Mutational analysis of an antibody against a Claviceps cyanovirin-N domain protein

The site on this target, a cyanovirin-N domain-containing protein from Claviceps, posed a mixed chemical problem. A binder had to accommodate a leucine-rich N-terminal segment, a helix bearing acidic, amide and nonpolar side chains, and neighbouring strands with aromatic residues. All structures and outcomes described here were computed, and none was checked by experiment.

Target sequence: MHAISLLAFLLPLVAARNHKQCDCWSFNDPDGWGYNTGLTHYVCNNYYSEKKTALYDDGLGRCLSRNEQIDGDEWQLLCQQAGQNGYHAITADGDIDLSSPKEYRKDVFGHCLK

Starting antibody Fv: VH: QVQLQESGPGLVAPSQSLSITCTVSGFSLTDSGVNWVRQPPGKGLEWLGMILSSGTTAYNSALKSRLSISKDNSKSQVFLKMNSLHTDDTARYYCARNVSMIMDYWGQGTTVTVSS VL: DIVLTQSPASLSASVGETVTITCRASGNIGDLVAWYQQKQGKSPQLLVYYTDELADGVPSRFSGSGSGTQYSLKINSLQPDDFGSYYCQHNLRLPYTFGGGTKLEIK

In silico complex, binder last:
């Protein structure tokens, strides 16, 4: 029952674009497709926070880059890889909690806004 | 216009390594990524992996231990390396431009034969 | 891995006919389906992406459709240049996979 694709409505075939805001969507039994704030937080902090190119915003549940430094194709690939390989929780201080159990999501796509 | 061209060794012995170069023109490797796909004789297509404009890579898990994809942006070249070749690695190898995880332009491919 | 099963595996048709090729996925692929045409001895060429979007320069007699696990490519009014092999492909999860192909031959 996986009947949604936000990417089909957004992306003509053009070169990869940089974005200000991105999140990961996953299929979550039994609720269906939805934002995955845990996965989004992990991808944002594991791949963008040390480079200071983006920061996770708890209020929006999105990874934010004021300088438009999130490549949409990279974001989607990183969401998919992290979901399939497993991702850890993030502590209140923004660190990856390596002691937490990994979560897995097979069906994941990245979604970016201007 | 957008073009991709593969260059490879032709014939390679089993247990050796394969190196193929994809040379691109009409776009920059800083703007778009590249996929690698192979096609054994008379058979279908198999996705091998990709490298994105950022340099981030992904690989087909069945082949991941033997594959490496890299690039040189200044030379407009993408490199595929595959170790520990078997005869069933005989195929035509393609590179294709990646846009939104879709392969919109393909090279002509290069045939690699793995044989003693 | 998501397996894409194409049917039919081969098909003979005459110029002017309409044909439909199907692609069934082993799991829901969220409309993330592309179709490629490969003529004998040539490289693949993109026809359709995101289920139903035509690539630049592709004639409107090609159309894609589907949802969930079932997708189709329809070719209206076949032309001599349309004969070759057709592949579906998904990009929802890694690894990205192709269907086994459908060979379209002229009668």
């Amino acid at each position: 029952m996986h009947a949604i694709s936000l990417l089909a409505f957004l992306l003509p075939l053009v070169a990869a674009r940089n974005h200000k805001q991105c999140d990961c969507w996953s299929f979550n039994d039994p609720d269906g497709w939805g934002y995955n704030t845990g996965l989004t937080h992990y991808v944002c902090n594991n791949y963008y926070s040390e480079k200071k190119t983006a920061l996770y915003d708890d209020g929006l549940g999105r990874c934010l880059s004021r300088n438009e430094q999130i490549d949409g194709d990279e974001w989607q690939l990183l969401c998919q890889q992290a979901g399939q390989n497993g991702y850890h929780a993030i502590t209140a201080d923004g660190d990856i909690d390596l002691s937490s159990p990994k979560e897995y999501r097979k069906d994941v796509f990245g979604h970016c806004l201007k | 216009q957008v073009q991709l061209q593969e260059s490879g060794p032709g014939l390679v012995a089993p247990s050796q390594s394969l190196s193929i170069t994809c040379t691109v023109s009409g776009f920059s490797l800083t703007d778009s990524g590249v996929n690698w796909v192979r096609q054994p004789p008379g058979k279908g297509l198999e996705w091998l992996g990709m490298i994105l404009s950022s340099g981030t890579t992904a690989y087909n898990s069945a082949l991941k231990s033997r594959l490496s994809i890299s690039k040189d942006n200044s030379k407009s070249q993408v490199f595929l390396k595959m170790n520990s070749l078997h005869t069933d690695d005989t195929a035509r190898y393609y590179c294709a431009r990646n846009v939104s995880m879709i392969m919109d332009y393909w090279g002509q491919g290069t045939t690699v034969t793995v044989s003693s | 891995d998501i397996v894409l099963t194409q049917s039919p595996a081969s098909l003979s048709a005459s110029v002017g006919e309409t044909v439909t090729i199907t692609c069934r996925a082993s799991g829901n692929i969220g409309d993330l389906v592309a179709w490629y045409q490969q003529k004998q001895g040539k490289s693949p060429q993109l026809l359709v992406y995101y289920t139903d979007e035509l690539a630049d320069g592709v004639p409107s007699r090609f159309s894609g459709s589907g949802s969930g696990t079932q997708y189709s490519l329809k070719i209206n009014s076949l032309q001599p240049d349309d004969f070759g092999s057709y592949y579906c492909q998904h990009n929802l999860r890694l690894p990205y996979t192709f269907g086994g192909g459908t060979k379209l031959e002229i009668k």

Heavy- and light-chain residues are prefixed H: and L: and numbered sequentially along each chain, while unprefixed residues belong to the target. Each variant was built on and compared with the reference, the best design up to that point.

Variant 1 had arginine in place of H:Ser54, which hydrogen-bonded to Glu74, and valine in place of L:Leu32, which rested on Leu7. It was predicted to bind more tightly and became the reference. The arginine hydrogen-bonded to Asn18 and the Gln69 backbone and lay against Asp71 and Glu74, while the valine only grazed Leu6 and Leu10. A long cationic side chain plausibly suited this acidic patch, although neither mutation was tried alone.

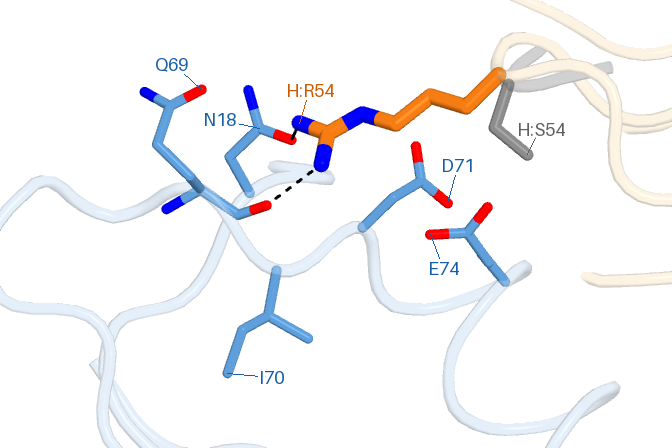
Arginine (orange) in place of H:Ser54 (gray), with target residues Asn18, Gln69, Asp71 and Glu74 in blue. Dashes in these pictures mark polar contacts in a single prediction; a bond that most other predictions lack is treated as absent in the text.

Variant 2 combined alanine in place of H:Thr57, whose backbone bonded to Gln81, with phenylalanine in place of L:Leu92, which touched Trp33 and bonded through its backbone to Gln80. The pair was predicted to be severely damaging and was discarded. No reliable binding arrangement emerged, so contacts could not explain the loss.

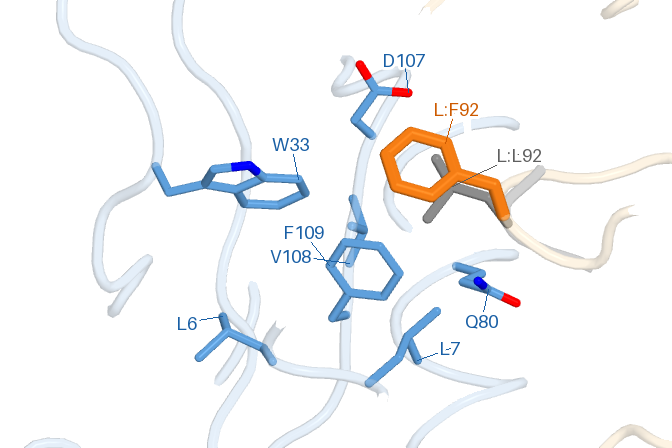
Phenylalanine in place of L:Leu92, with Trp33, Gln80 and Phe109.

Variant 3 put histidine in place of L:Asp31 and valine in place of L:Tyr50. The aspartate had bonded to Ser5, the tyrosine had met Leu10 and the Leu11 backbone, and both had touched Leu7. The mutations were predicted to be tolerated, with no gain, and the reference stood. Both new residues merely brushed Leu7, suggesting that the original contacts contributed little.

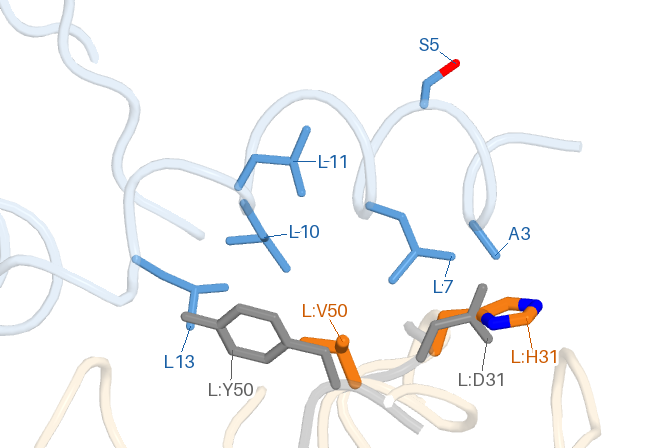
Histidine in place of L:Asp31 and valine in place of L:Tyr50, with Ser5, Leu7, Leu10 and Leu11.

Variant 4 carried phenylalanine in place of H:Met101, which lay against Asp73 and Leu77. This was predicted to boost binding and was kept. The ring preserved both contacts and added Gln76, probably because a broad, rigid, nonpolar group covered the helix surface better than a flexible chain.

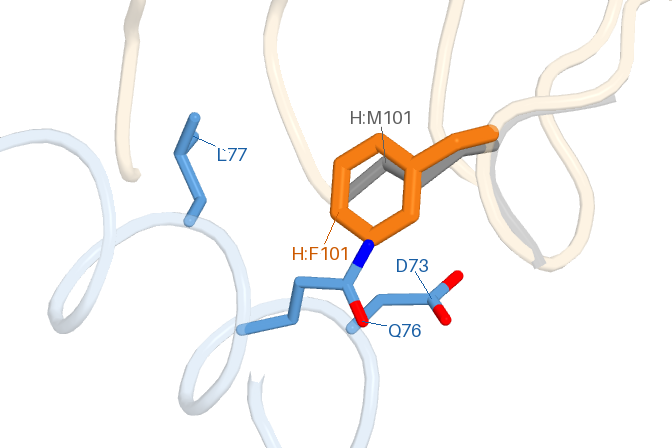
Phenylalanine in place of H:Met101, with Asp73, Gln76 and Leu77.

Variant 5, with arginine in place of H:Thr56, altered a hydrogen-bond partner of Glu74. It was expected to be a weaker binder and was set aside. The arginine formed a salt bridge with Glu74 and reached Tyr47 and Leu78, so the contacts alone did not account for the decline.

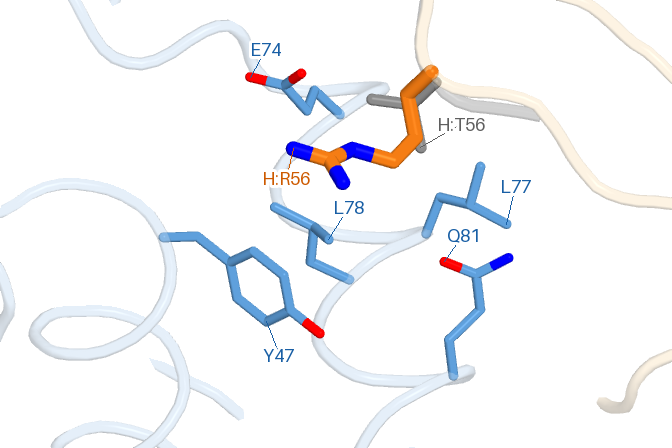
Arginine in place of H:Thr56, with Tyr47, Glu74 and Leu78.

Variant 6 had serine in place of H:Asp31, a residue without lasting target contact. The mutation was predicted to be harmless but no improvement, and was not retained. Serine only skimmed Ala15 and Ala16, consistent with a peripheral position.

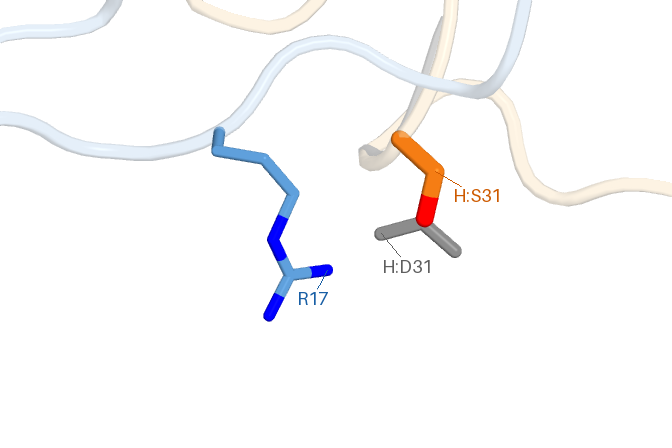
Serine in place of H:Asp31, with Arg17.

Variant 7 introduced isoleucine in place of L:Gly30, lightly touching Ile4 and Leu6, and valine in place of L:Arg93, which contacted Lys106 and formed a salt bridge with Asp107. It was predicted to bind more weakly and was dropped. Isoleucine reached Phe109 and valine met Trp33 and Asp107, but the salt bridge disappeared, as did hydrogen bonds from L:Asp31 to Ser5 and L:Asn91 to Gln80. The added nonpolar contact apparently did not repay these losses.

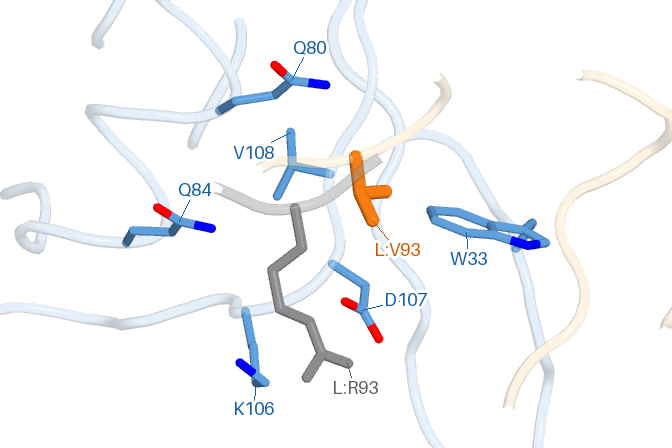
Valine in place of L:Arg93, with Trp33, Lys106 and Asp107.

Variant 8 placed histidine in place of H:Phe101, the ring covering Asp73, Gln76 and Leu77. This was predicted to diminish binding, and phenylalanine stayed. Histidine still touched Asp73 and Gln76 and bonded to the Asp73 backbone, but lost Leu77. The smaller, polar ring was probably a poorer partner for that leucine.

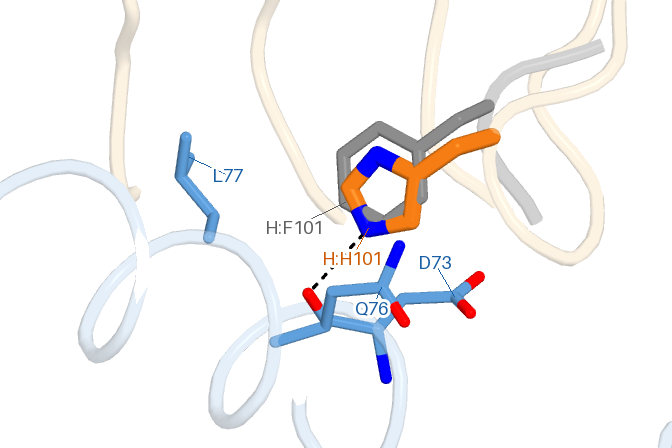
Histidine in place of H:Phe101, with Asp73, Gln76 and Leu77.

Variant 9 had arginine in place of H:Ser100, whose backbone bonded to Asp73, and leucine in place of L:Ile29, which made no persistent contact. The pair was predicted to be advantageous and entered the reference. Arginine kept the backbone bond, added a salt bridge to Asp73 and lay against Leu13, while the leucine still had no stable partner. Charge pairing was a likely contributor, though the mutations were not separated.

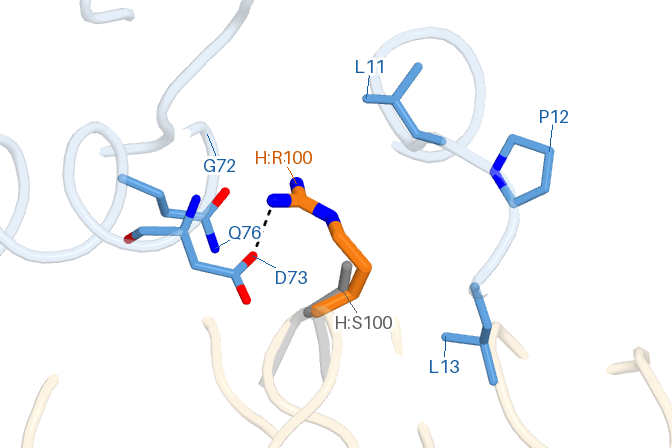
Arginine in place of H:Ser100, with Leu13 and Asp73.

Variant 10 carried valine in place of L:Leu92, which touched Trp33 and made a backbone bond to Gln80. It was expected to be a stronger binder and became the reference. Valine retained Trp33 and exchanged the Gln80 bond for a backbone-to-backbone bond with Val108. In addition, L:Asn28 engaged Phe27 and Trp33, and L:Val32 settled on Leu6. The compact, branched side chain may have let the light chain sit closer to the target's strands.

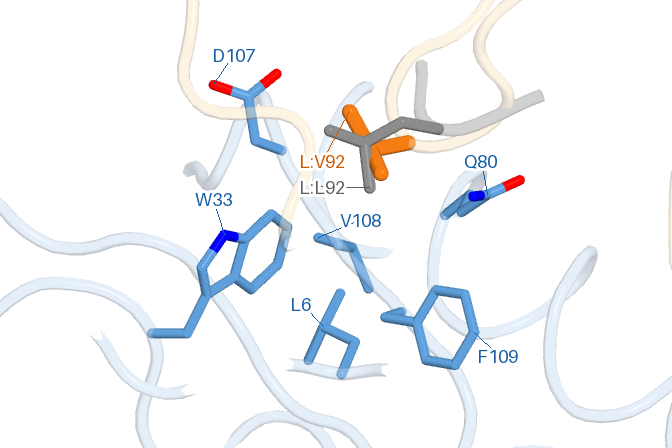
Valine in place of L:Leu92, with Trp33, Gln80 and Val108.

Variant 11 combined isoleucine in place of H:Phe101, on Asp73, Gln76 and Leu77, with asparagine in place of L:Val92, on Trp33 and Val108. It was predicted to bind much more weakly and was rejected. Isoleucine reached only Asp73, and asparagine kept Trp33 but bonded through its backbone to Gln80 instead of Val108. The H:Arg100 salt bridge and the L:Asn28 bond to Trp33 also vanished. Both regions seemed to loosen, leaving the share of each mutation unclear.

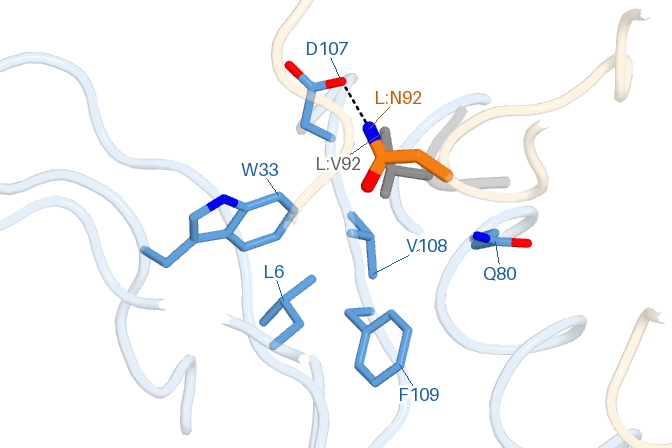
Asparagine in place of L:Val92, with Trp33, Gln80 and Val108.

Variant 12 had phenylalanine in place of H:Ser53, which was in marginal contact with Asp71. The mutation was predicted to be harmful and was not kept. The ring lay against Arg17 and Asp71, while H:Arg54 gained a salt bridge to Glu74 but lost its close packing on Asp71 and Glu74. The bulk may have displaced this neighbour.

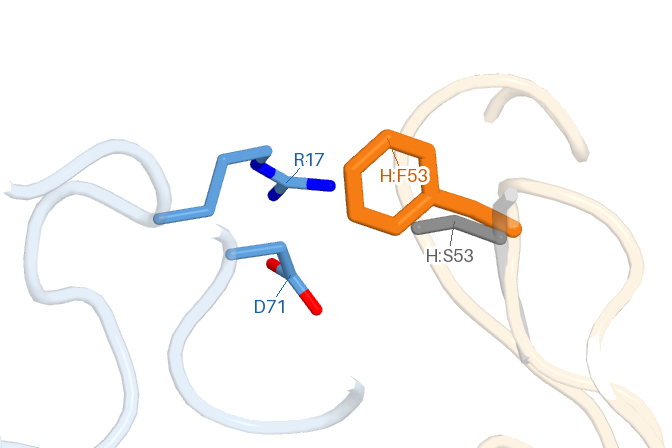
Phenylalanine in place of H:Ser53, with Arg17 and Asp71.

Variant 13 put glycine in place of H:Ser32, which grazed Ala15, and histidine in place of H:Leu52, which covered Asp73, Glu74 and Leu77. Together they were predicted to diminish binding sharply, so the reference stood. Glycine held no contact. Histidine stayed against the acidic residues and bonded to Asp71 and the Glu74 backbone, but left Leu77. Lost nonpolar packing was one possible cause, and a more flexible loop from the glycine was another.

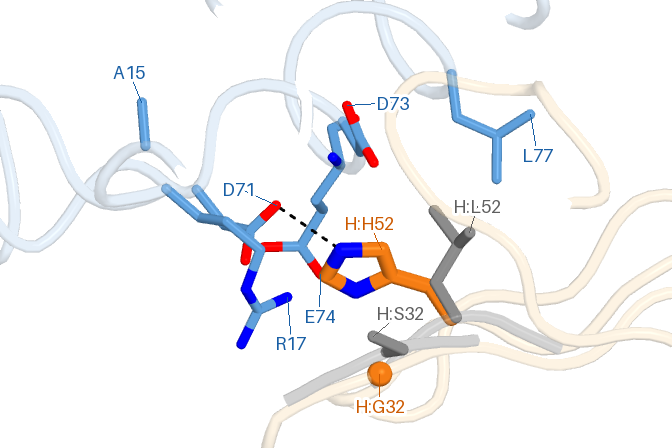
Histidine in place of H:Leu52 and glycine in place of H:Ser32, with Ala15, Asp71, Glu74 and Leu77.

Variant 14 carried arginine in place of H:Phe101, which spanned Asp73, Gln76 and Leu77. Weaker binding was predicted, and it was discarded. Arginine bonded to Gln76 and touched Phe109 but abandoned Asp73 and Leu77, and H:Arg100 shifted towards Leu11 and Pro12, losing its salt bridge. Despite the nearby acid, this position appeared to need a nonpolar surface more than a charge.

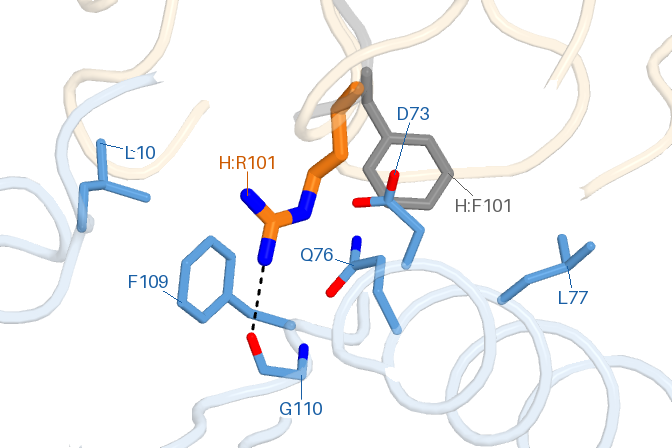
Arginine in place of H:Phe101, with Asp73, Gln76, Leu77 and Phe109.

Variant 15 paired alanine in place of H:Thr57, backbone-bonded to Gln81, with tyrosine in place of L:Leu29, which brushed Leu6 and Trp33. It was predicted to be damaging and was dropped. Alanine preserved the Gln81 bond. Tyrosine reached Asp107, but L:Asn28, L:Gly30 and L:Asp31 lost their bonds to Trp33, Leu6 and Ser5, respectively. The ring may have distorted that loop, although a cost from the alanine could not be excluded.

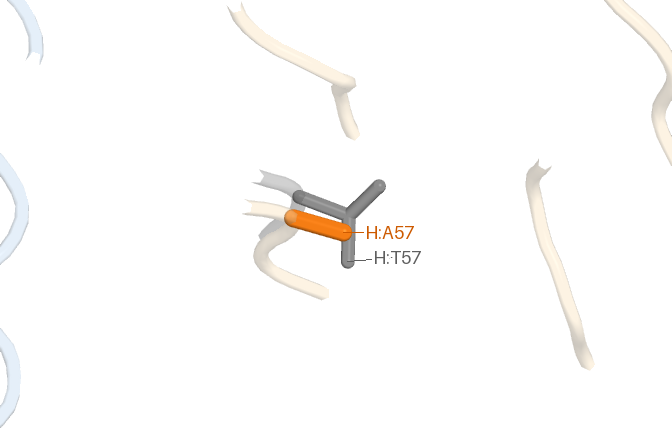
Alanine in place of H:Thr57, with no target residue near enough to draw.

Variant 16 had isoleucine in place of H:Val99, on Leu13 and Val14, and leucine in place of H:Arg100, which touched Leu13 and paired with Asp73. It was expected to be a far weaker binder and was not adopted. Isoleucine held only Leu13, while leucine met Leu11 and made a backbone bond to Asp73. Losing the salt bridge probably mattered, but the Val14 contact and the L:Gly30 bond to Leu6 went too.

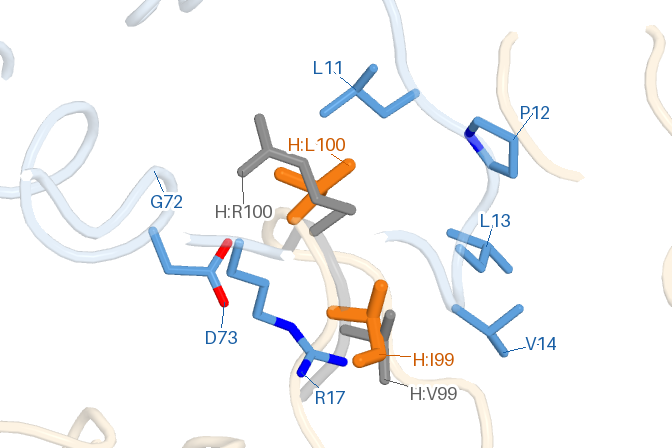
Isoleucine in place of H:Val99 and leucine in place of H:Arg100, with Leu11, Leu13, Val14 and Asp73.

The best design overall was variant 10, carrying H:Arg54, H:Arg100, H:Phe101, L:Leu29, L:Val32 and L:Val92. It was predicted to bind much more tightly than the starting antibody, with a confidently modelled interface.

Final sequence: VH: QVQLQESGPGLVAPSQSLSITCTVSGFSLTDSGVNWVRQPPGKGLEWLGMILSRGTTAYNSALKSRLSISKDNSKSQVFLKMNSLHTDDTARYYCARNVRFIMDYWGQGTTVTVSS VL: DIVLTQSPASLSASVGETVTITCRASGNLGDVVAWYQQKQGKSPQLLVYYTDELADGVPSRFSGSGSGTQYSLKINSLQPDDFGSYYCQHNVRLPYTFGGGTKLEIK

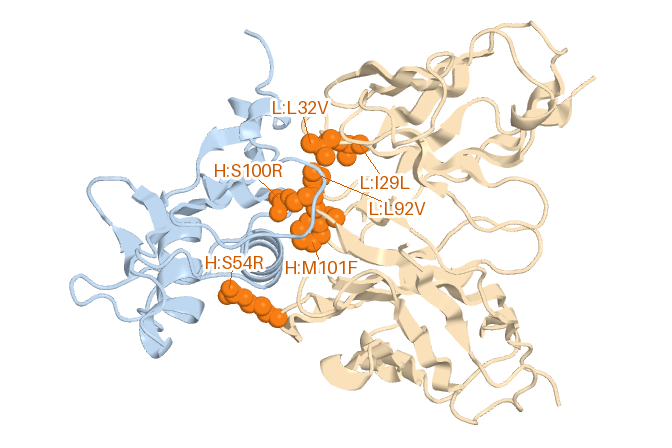
The final complex, with the target pale blue, the binder pale orange and side chains differing from the start as orange spheres.

The predictions favored an aromatic, nonpolar side chain at H:Phe101, covering Asp73, Gln76 and Leu77, and a compact nonpolar one at L:Val92, beside Trp33 and Val108. Each was supported by a single mutation. Evidence from paired mutations also favored long cationic side chains at H:Arg54 and H:Arg100, facing Asp71, Asp73 and Glu74, and keeping H:Leu52 on Leu77 and L:Arg93 on Asp107. The predictions argued against histidine or arginine in place of H:Phe101, arginine in place of H:Thr56, and a bulky ring in place of H:Ser53 or, less certainly, L:Leu29. New hydrogen bonds did not appear to compensate for uncovering Leu77, and an added salt bridge did not by itself ensure tighter predicted binding.